Substitutions in a minibinder against RecX

The target was the bacterial regulatory protein RecX.

Target sequence: MKIIELPKNLNGSNQNTPSGPSNFLQNDKDLENANSVSRRFISYRPRSEAELRIRLLKIFSHEVVSESVAQMYREGLLNDQRFAQMWVDSRQQSRPKSRKSIKQELLSKGISGHLAEKAISQLSDIDSAILCANKKARSLSRLGKDDFYKKLEGYLRRRGFSFSISRTVISEAWDLNQASSQNTADAINL

Starting binder sequence: MSLSQEELRRLFDELLEQQREVMEELREAMDDDDFDEDEIEDLINELKEIADLLYDIAAAMRR

Modelled complex:
Amino acid sequence: MKIIELPKNLNGSNQNTPSGPSNFLQNDKDLENANSVSRRFISYRPRSEAELRIRLLKIFSHEVVSESVAQMYREGLLNDQRFAQMWVDSRQQSRPKSRKSIKQELLSKGISGHLAEKAISQLSDIDSAILCANKKARSLSRLGKDDFYKKLEGYLRRRGFSFSISRTVISEAWDLNQASSQNTADAINL
Amino acid sequence: MSLSQEELRRLFDELLEQQREVMEELREAMDDDDFDEDEIEDLINELKEIADLLYDIAAAMRR
Repeated sequence: MKIIELPKNLNGSNQNTPSGPSNFLQNDKDLENANSVSRRFISYRPRSEAELRIRLLKIFSHEVVSESVAQMYREGLLNDQRFAQMWVDSRQQSRPKSRKSIKQELLSKGISGHLAEKAISQLSDIDSAILCANKKARSLSRLGKDDFYKKLEGYLRRRGFSFSISRTVISEAWDLNQASSQNTADAINL
Repeated sequence: MSLSQEELRRLFDELLEQQREVMEELREAMDDDDFDEDEIEDLINELKEIADLLYDIAAAMRR
């Protein structure tokens, strides 16, 4: 063999040229298809690694799935730590849930216990319950105290808050509701 | 970091339990004469998400 002219003679078989046996071509086609599915799946909303793996395993081999998952990580489309944080932020922005409830949701998405604990570590159940209760209490402004307490207790329980936290928060929400009612009454008289 | 059949089954069972809990929460929320439509929508959307993932897990387990 003449002296390493092979690299030039192999034109298109340098390290950057896709080529190879039939096994290599099949993996490239399957991977391209898996990546298309992955990007489309993630485009609807952020996904956990487990969600993506489960979706891809319907069609593709474990080898192809692992390669597509790795590719989505490289593109910055997949990251369980970021997913967990985004999940927590989304929950707390609209109608907050307790730390325990959010953790359970993350675990059901296949997030590890360690990442789930990290994502909820800065949450305060008392602060979350206050926000949740104050939003809900506005729709309860015409109720008497007993009915206000009953409805808000049910609501907070369904958001996963403990009984002790709920009782504290409802008392405060009631006091704020009474202050608003007084201000409205004063405005009407003027 | 592959999902074994055991891990798929564990996630499936966990999601079934969450589905049961959300269904009960939905029933309780609907029993209120003055129910909160946004709360109902959130609970229904949670059920849709659980169902989609249960379907995908079941399909993945059959492979």

All structures and outcomes were computed rather than measured, with each effect drawn from a comparison of predicted complexes.

Under E28Q/D56V, predicted affinity fell far below that of the starting design, the first baseline. Binder Glu28, on helix 1, had formed a salt bridge with target Arg157, and Asp56, on helix 2, had paired with target Arg55 and Lys58. The variant could not be placed reliably, perhaps because both negative charges were gone.

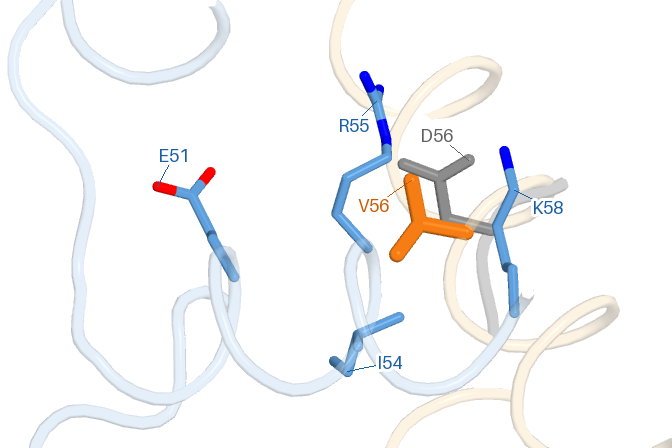
D56V laid onto the earlier pose, with the old side chain gray, the new one orange and target residues, including Arg55 and Lys58, blue. Only one of the repeated predictions is pictured each time, with dashes for its possible hydrogen bonds; the discussion ignores those that don't recur across predictions.

For variant A29L/D56F, predicted affinity was far lower than the baseline's. Binder Ala29 had rested against target Arg158. Both new side chains were bulkier, and phenylalanine could not replace the salt bridges of Asp56. Again no dependable pose emerged, which cast suspicion on the shared loss of Asp56 without isolating it.

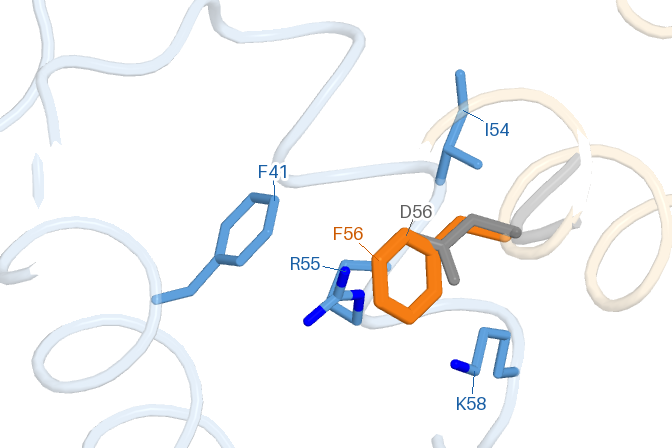
D56F laid onto the earlier pose, beside target Phe41, Ile54, Arg55 and Lys58.

With M1G on the binder, modelled affinity decreased sharply. Met1 had made a backbone hydrogen bond to target Arg53, whereas Gly1 only grazed target Ser61. The binder shifted, gaining a salt bridge from Asp38 to target Arg95 but losing the packing of Leu3, Leu8 and Leu15 against target Arg53, Ile54 and Ser108, respectively. Flexible glycine may have loosened the N-terminus.

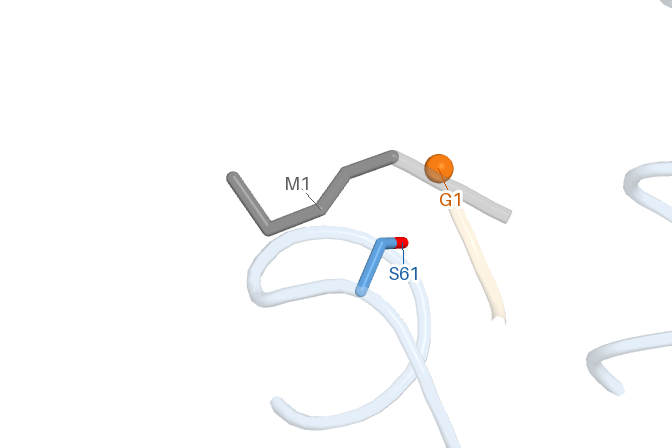
M1G near target Ser61, with the old binder laid onto the new pose.

L15I/E28D brought predicted binding down from the baseline. Binder Leu15 had lain against target Ser108, and Glu28 had paired with target Arg157. The binder adopted a different pose in which neither new residue kept a stable contact. Isoleucine branches close to the backbone and may have suited the helix less well, but its effect was not tested alone.

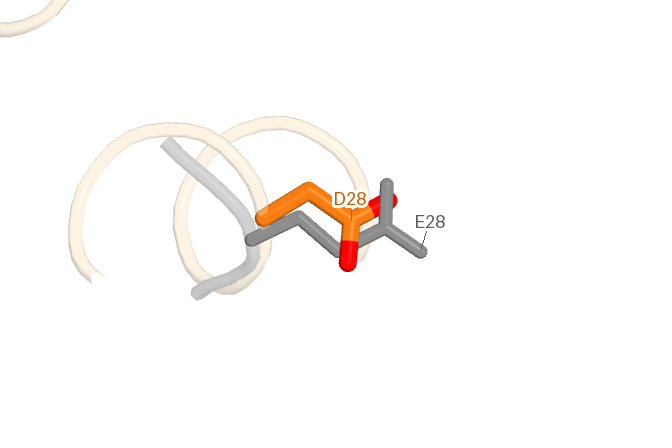
E28D, with the old binder laid onto the new pose and no target residue near enough to draw.

Under E28D/A51G, predicted affinity went up. The shorter Asp28 gave up the salt bridge to target Arg157 and settled against Arg158, while binder position 51 had no lasting target contact before or after. Binder Gln18 gained packing with target Glu105, and binder Glu39 left target Tyr155 and gained a salt bridge to Arg159. The acidic side chains may have fitted this arginine cluster better, though neither substitution could be credited alone. Both were carried into the new baseline.

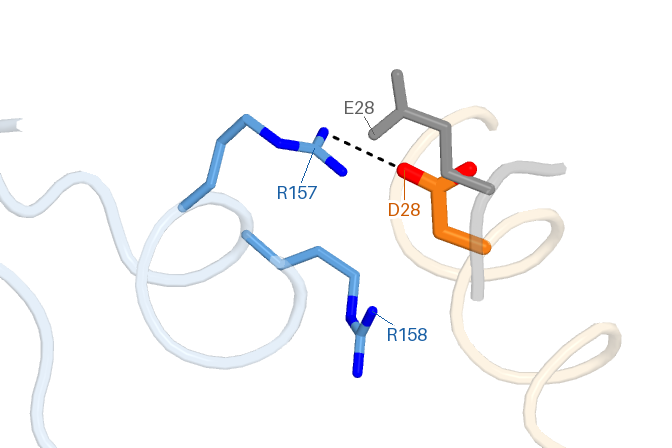
E28D beside target Arg157 and Arg158.

For variant S2D/D42E, computed affinity was higher than the baseline's. Binder Ser2 had only brushed target Arg53, but Asp2 formed a salt bridge with it and a hydrogen bond to target Ser66. On helix 2, Asp42 had made marginal contact with target Arg95, and the longer Glu42 reached target Ser94 with a hydrogen bond. The added charge pair plausibly secured the N-terminus. Both substitutions were kept.

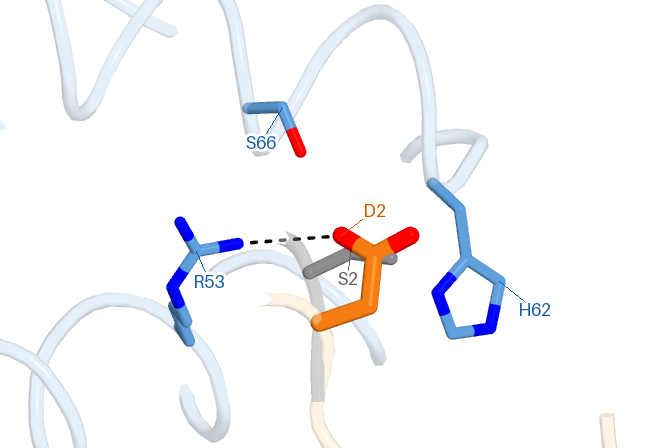
S2D beside target Arg53, His62 and Ser66.

With R10S/E39Q on the binder, predicted affinity decreased relative to the baseline. Arg10 had lightly touched target Leu107, and Glu39 had paired with target Arg159. The pose changed, and neither replacement held a contact. Neutralizing Glu39 seemed the likelier cause, since glutamine cannot form a salt bridge.

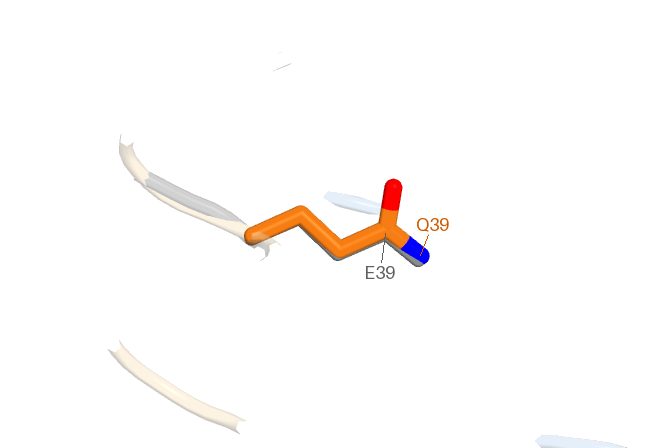
E39Q, with the old binder laid onto the new pose and no target residue within drawing range.

M1G, tried on this later baseline, lowered predicted binding. Gly1 retained the backbone hydrogen bonds that Met1 had made to target Glu49 and Arg53, so the contacts did not explain the loss. Greater flexibility at the chain end would fit both results for this substitution.

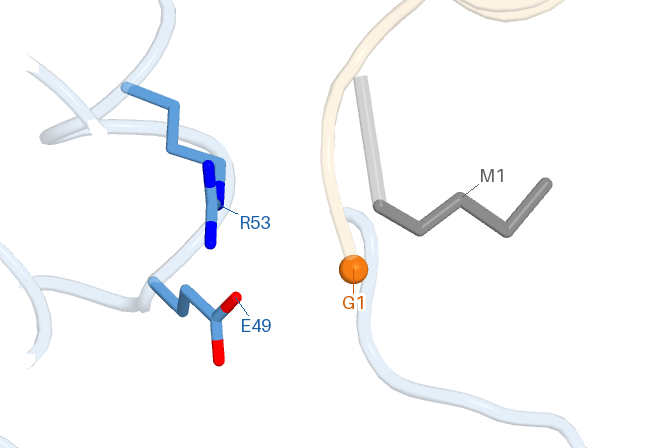
M1G beside target Glu49 and Arg53.

Under L3I/A59W, modelled affinity dropped steeply. Binder Leu3 had nestled against target Ala50, Arg53 and Ile54, while Ile3 only skimmed target Leu107 in a shifted pose. Trp59 covered target Ile54, Leu57 and Lys58, where alanine had met only Lys58. Other contacts formed, but binder Met1 lost target Arg53 and binder Leu8 lost target Ile54. The large ring may have displaced the N-terminal region, or isoleucine may have fitted it poorly.

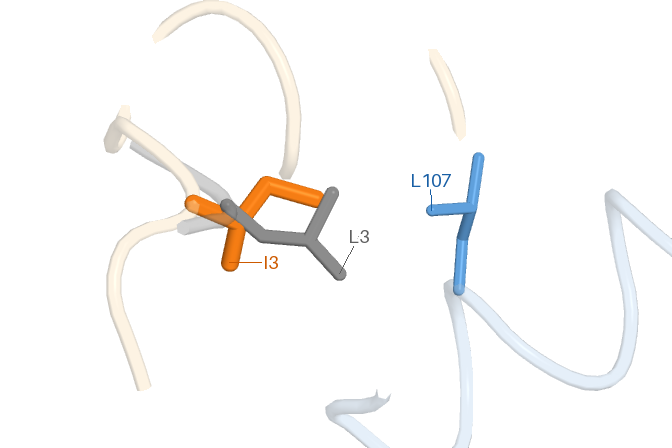
L3I near target Leu107, with the old binder laid onto the new pose.

For variant L3F, predicted affinity was far lower than the baseline's. Phe3 met the same target residues as leucine, Ala50, Arg53 and Ile54, and binder Glu25 gained packing against target Arg158. The contacts alone did not account for the drop. The site may have needed the particular shape of leucine rather than just a hydrophobic group.

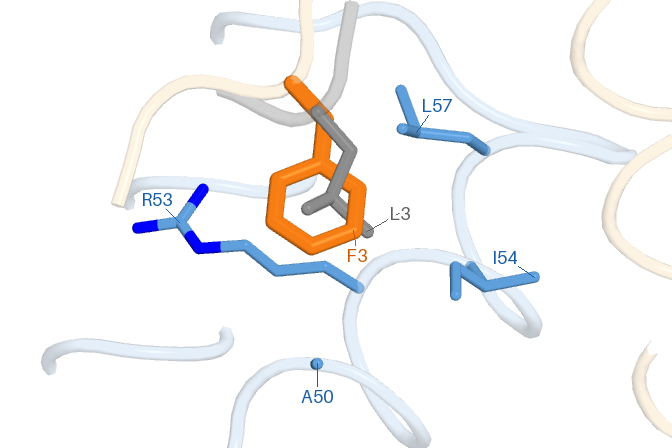
L3F among target Ala50, Arg53, Ile54 and Leu57.

With M1R/D2N on the binder, computed affinity decreased. Arg1 kept the backbone hydrogen bond to target Arg53 but lost the one to Glu49. Asn2 hydrogen-bonded to target Arg53 and Ser66 and leaned on His62, without the salt bridge of Asp2. Binder Glu14 also lost its packing with target Ser108. Both substitutions made the N-terminus more positive, which probably suited the nearby target arginine less well.

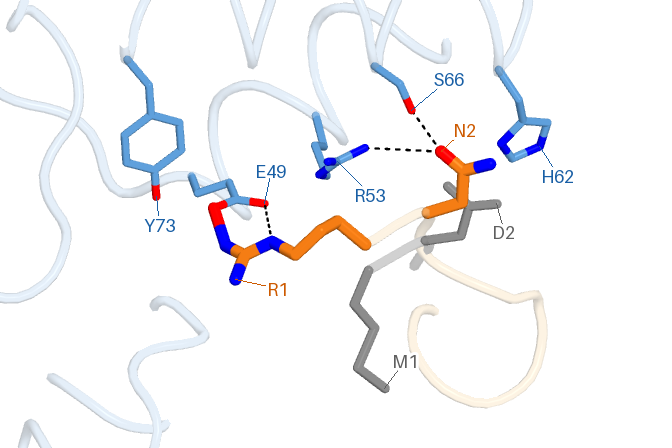
M1R/D2N near target Glu49, Arg53, His62 and Ser66.

A60V raised predicted binding above the baseline. Binder Ala60 had reached only target Leu57, whereas Val60 also met Ile54 and Lys58. Binder Glu14 gained contact with target Leu107 as well. The modestly larger side chain appeared to fill out this hydrophobic patch, and it joined the baseline.

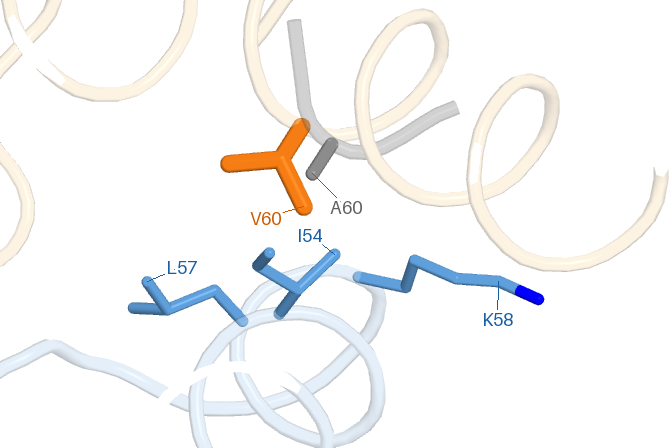
A60V against target Ile54, Leu57 and Lys58.

Under E46Q, predicted affinity went down. Binder Glu46 had formed salt bridges with target Arg91 and Arg95 despite lying near the like charge of target Glu105. Gln46 made only glancing contact with target Lys97 and Glu105, and other losses included the salt bridge from binder Glu49 to target Arg47. Attraction to the arginines had apparently outweighed the repulsion.

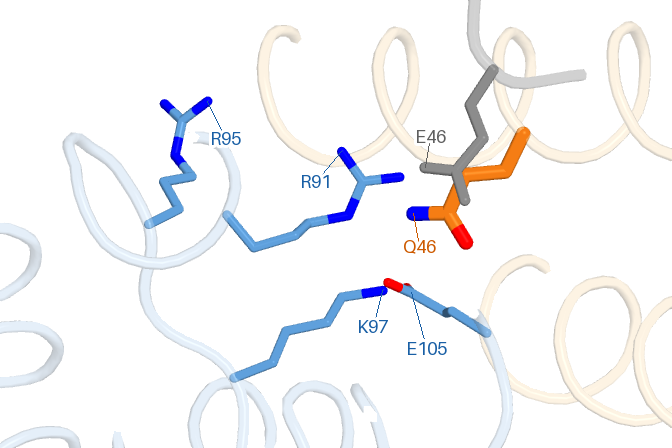
E46Q among target Arg91, Arg95, Lys97 and Glu105.

For variant E42D, modelled affinity was similar to the baseline's. By this stage binder Glu42 both hydrogen-bonded to target Ser94 and formed a salt bridge with Arg95, and the shorter Asp42 scarcely reached either. Those contacts therefore seemed to add little, suggesting that Asp2 had supplied most of the gain from S2D/D42E. Glu42 stayed in the baseline.

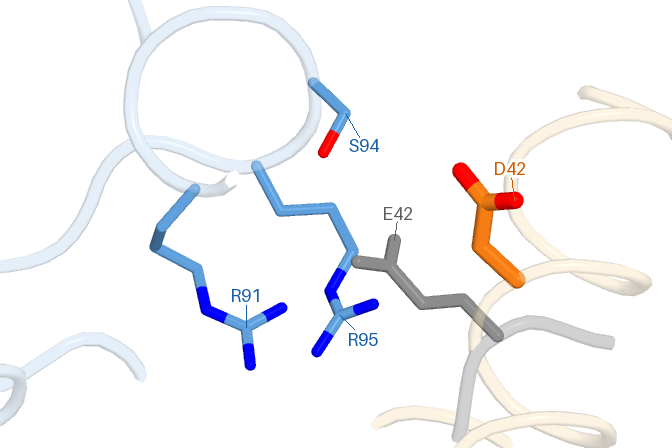
E42D beside target Arg91, Ser94 and Arg95.

With L53Y/D56H on the binder, predicted affinity decreased greatly. Leu53 had sat against target Glu51 and Ile54, beside the salt bridges from Asp56 to target Arg55 and Lys58. No reliable pose was found, as with every variant that replaced Asp56. The missing charge was a plausible common cause, although tyrosine could also have crowded the interface.

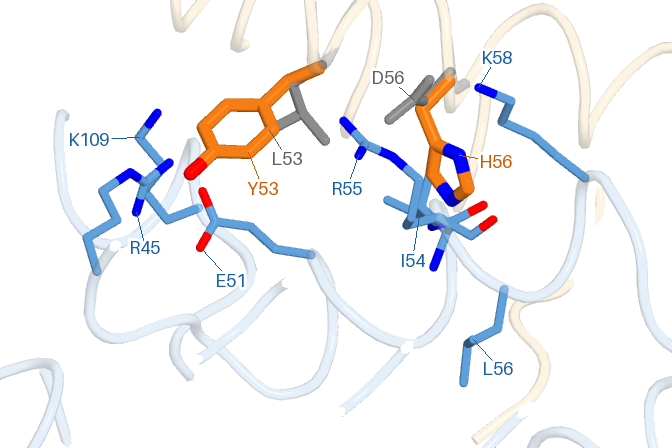
L53Y/D56H laid onto the earlier pose, near target Glu51, Ile54, Arg55 and Lys58.

L3F/V60T sent predicted binding far below the baseline. Binder residue 3 left target Arg53 and Ile54 for a faint contact with Leu107. Thr60 only grazed target Ile54, losing valine's packing there and against Leu57 and Lys58, and binder Glu14 lost contacts with target Leu107 and Ser108. Because L3F had already been very costly alone, any added penalty from the polar threonine remained uncertain.

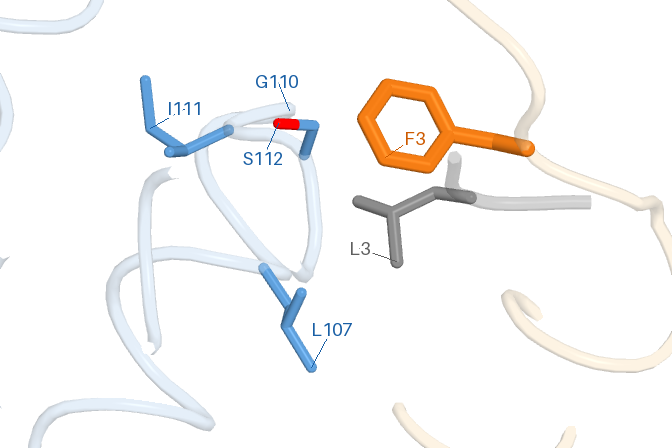
L3F near target Leu107, Gly110, Ile111 and Ser112, with the old binder laid onto the new pose.

The best design carried S2D/E28D/D42E/A51G/A60V. Its interface was modelled with confidence, and its predicted binding was far better than that of the starting design.

Final binder sequence: MDLSQEELRRLFDELLEQQREVMEELRDAMDDDDFDEDEIEELINELKEIGDLLYDIAAVMRR

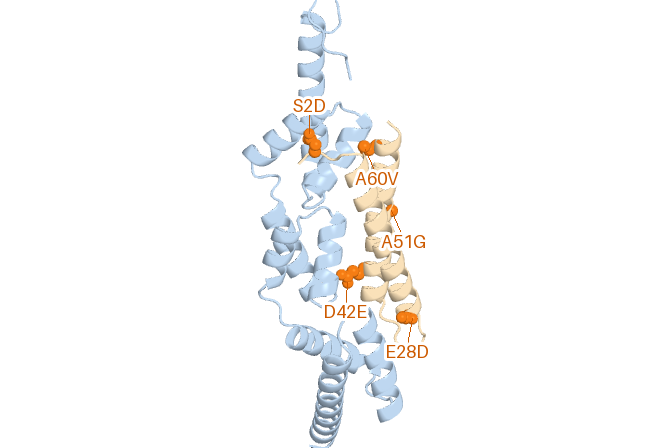
The final complex, with the target pale blue, the binder pale orange and the side chains that differ from the start as orange spheres.

Overall, the predictions favored a binder that met the basic surface of RecX with acidic side chains. The clearest case was Glu46, facing target Arg91 and Arg95. Paired substitutions also supported Asp56 at target Arg55 and Lys58, Asp2 at target Arg53 and Glu39 at target Arg159. Binder Asp28 ended in a salt bridge with target Arg158, though its own contribution was unresolved, and position 42 accepted either acid.

Around target Ile54 and Leu57, the predictions favored closely fitting aliphatic residues, especially binder Leu3 and Val60, with Leu8, Leu53 and Ile57 completing the patch. They disfavored glycine at position 1, phenylalanine at position 3 and removal of the key negative charges. Large aromatic residues at positions 53, 56 and 59 also looked worth avoiding, although each was tried only alongside another substitution.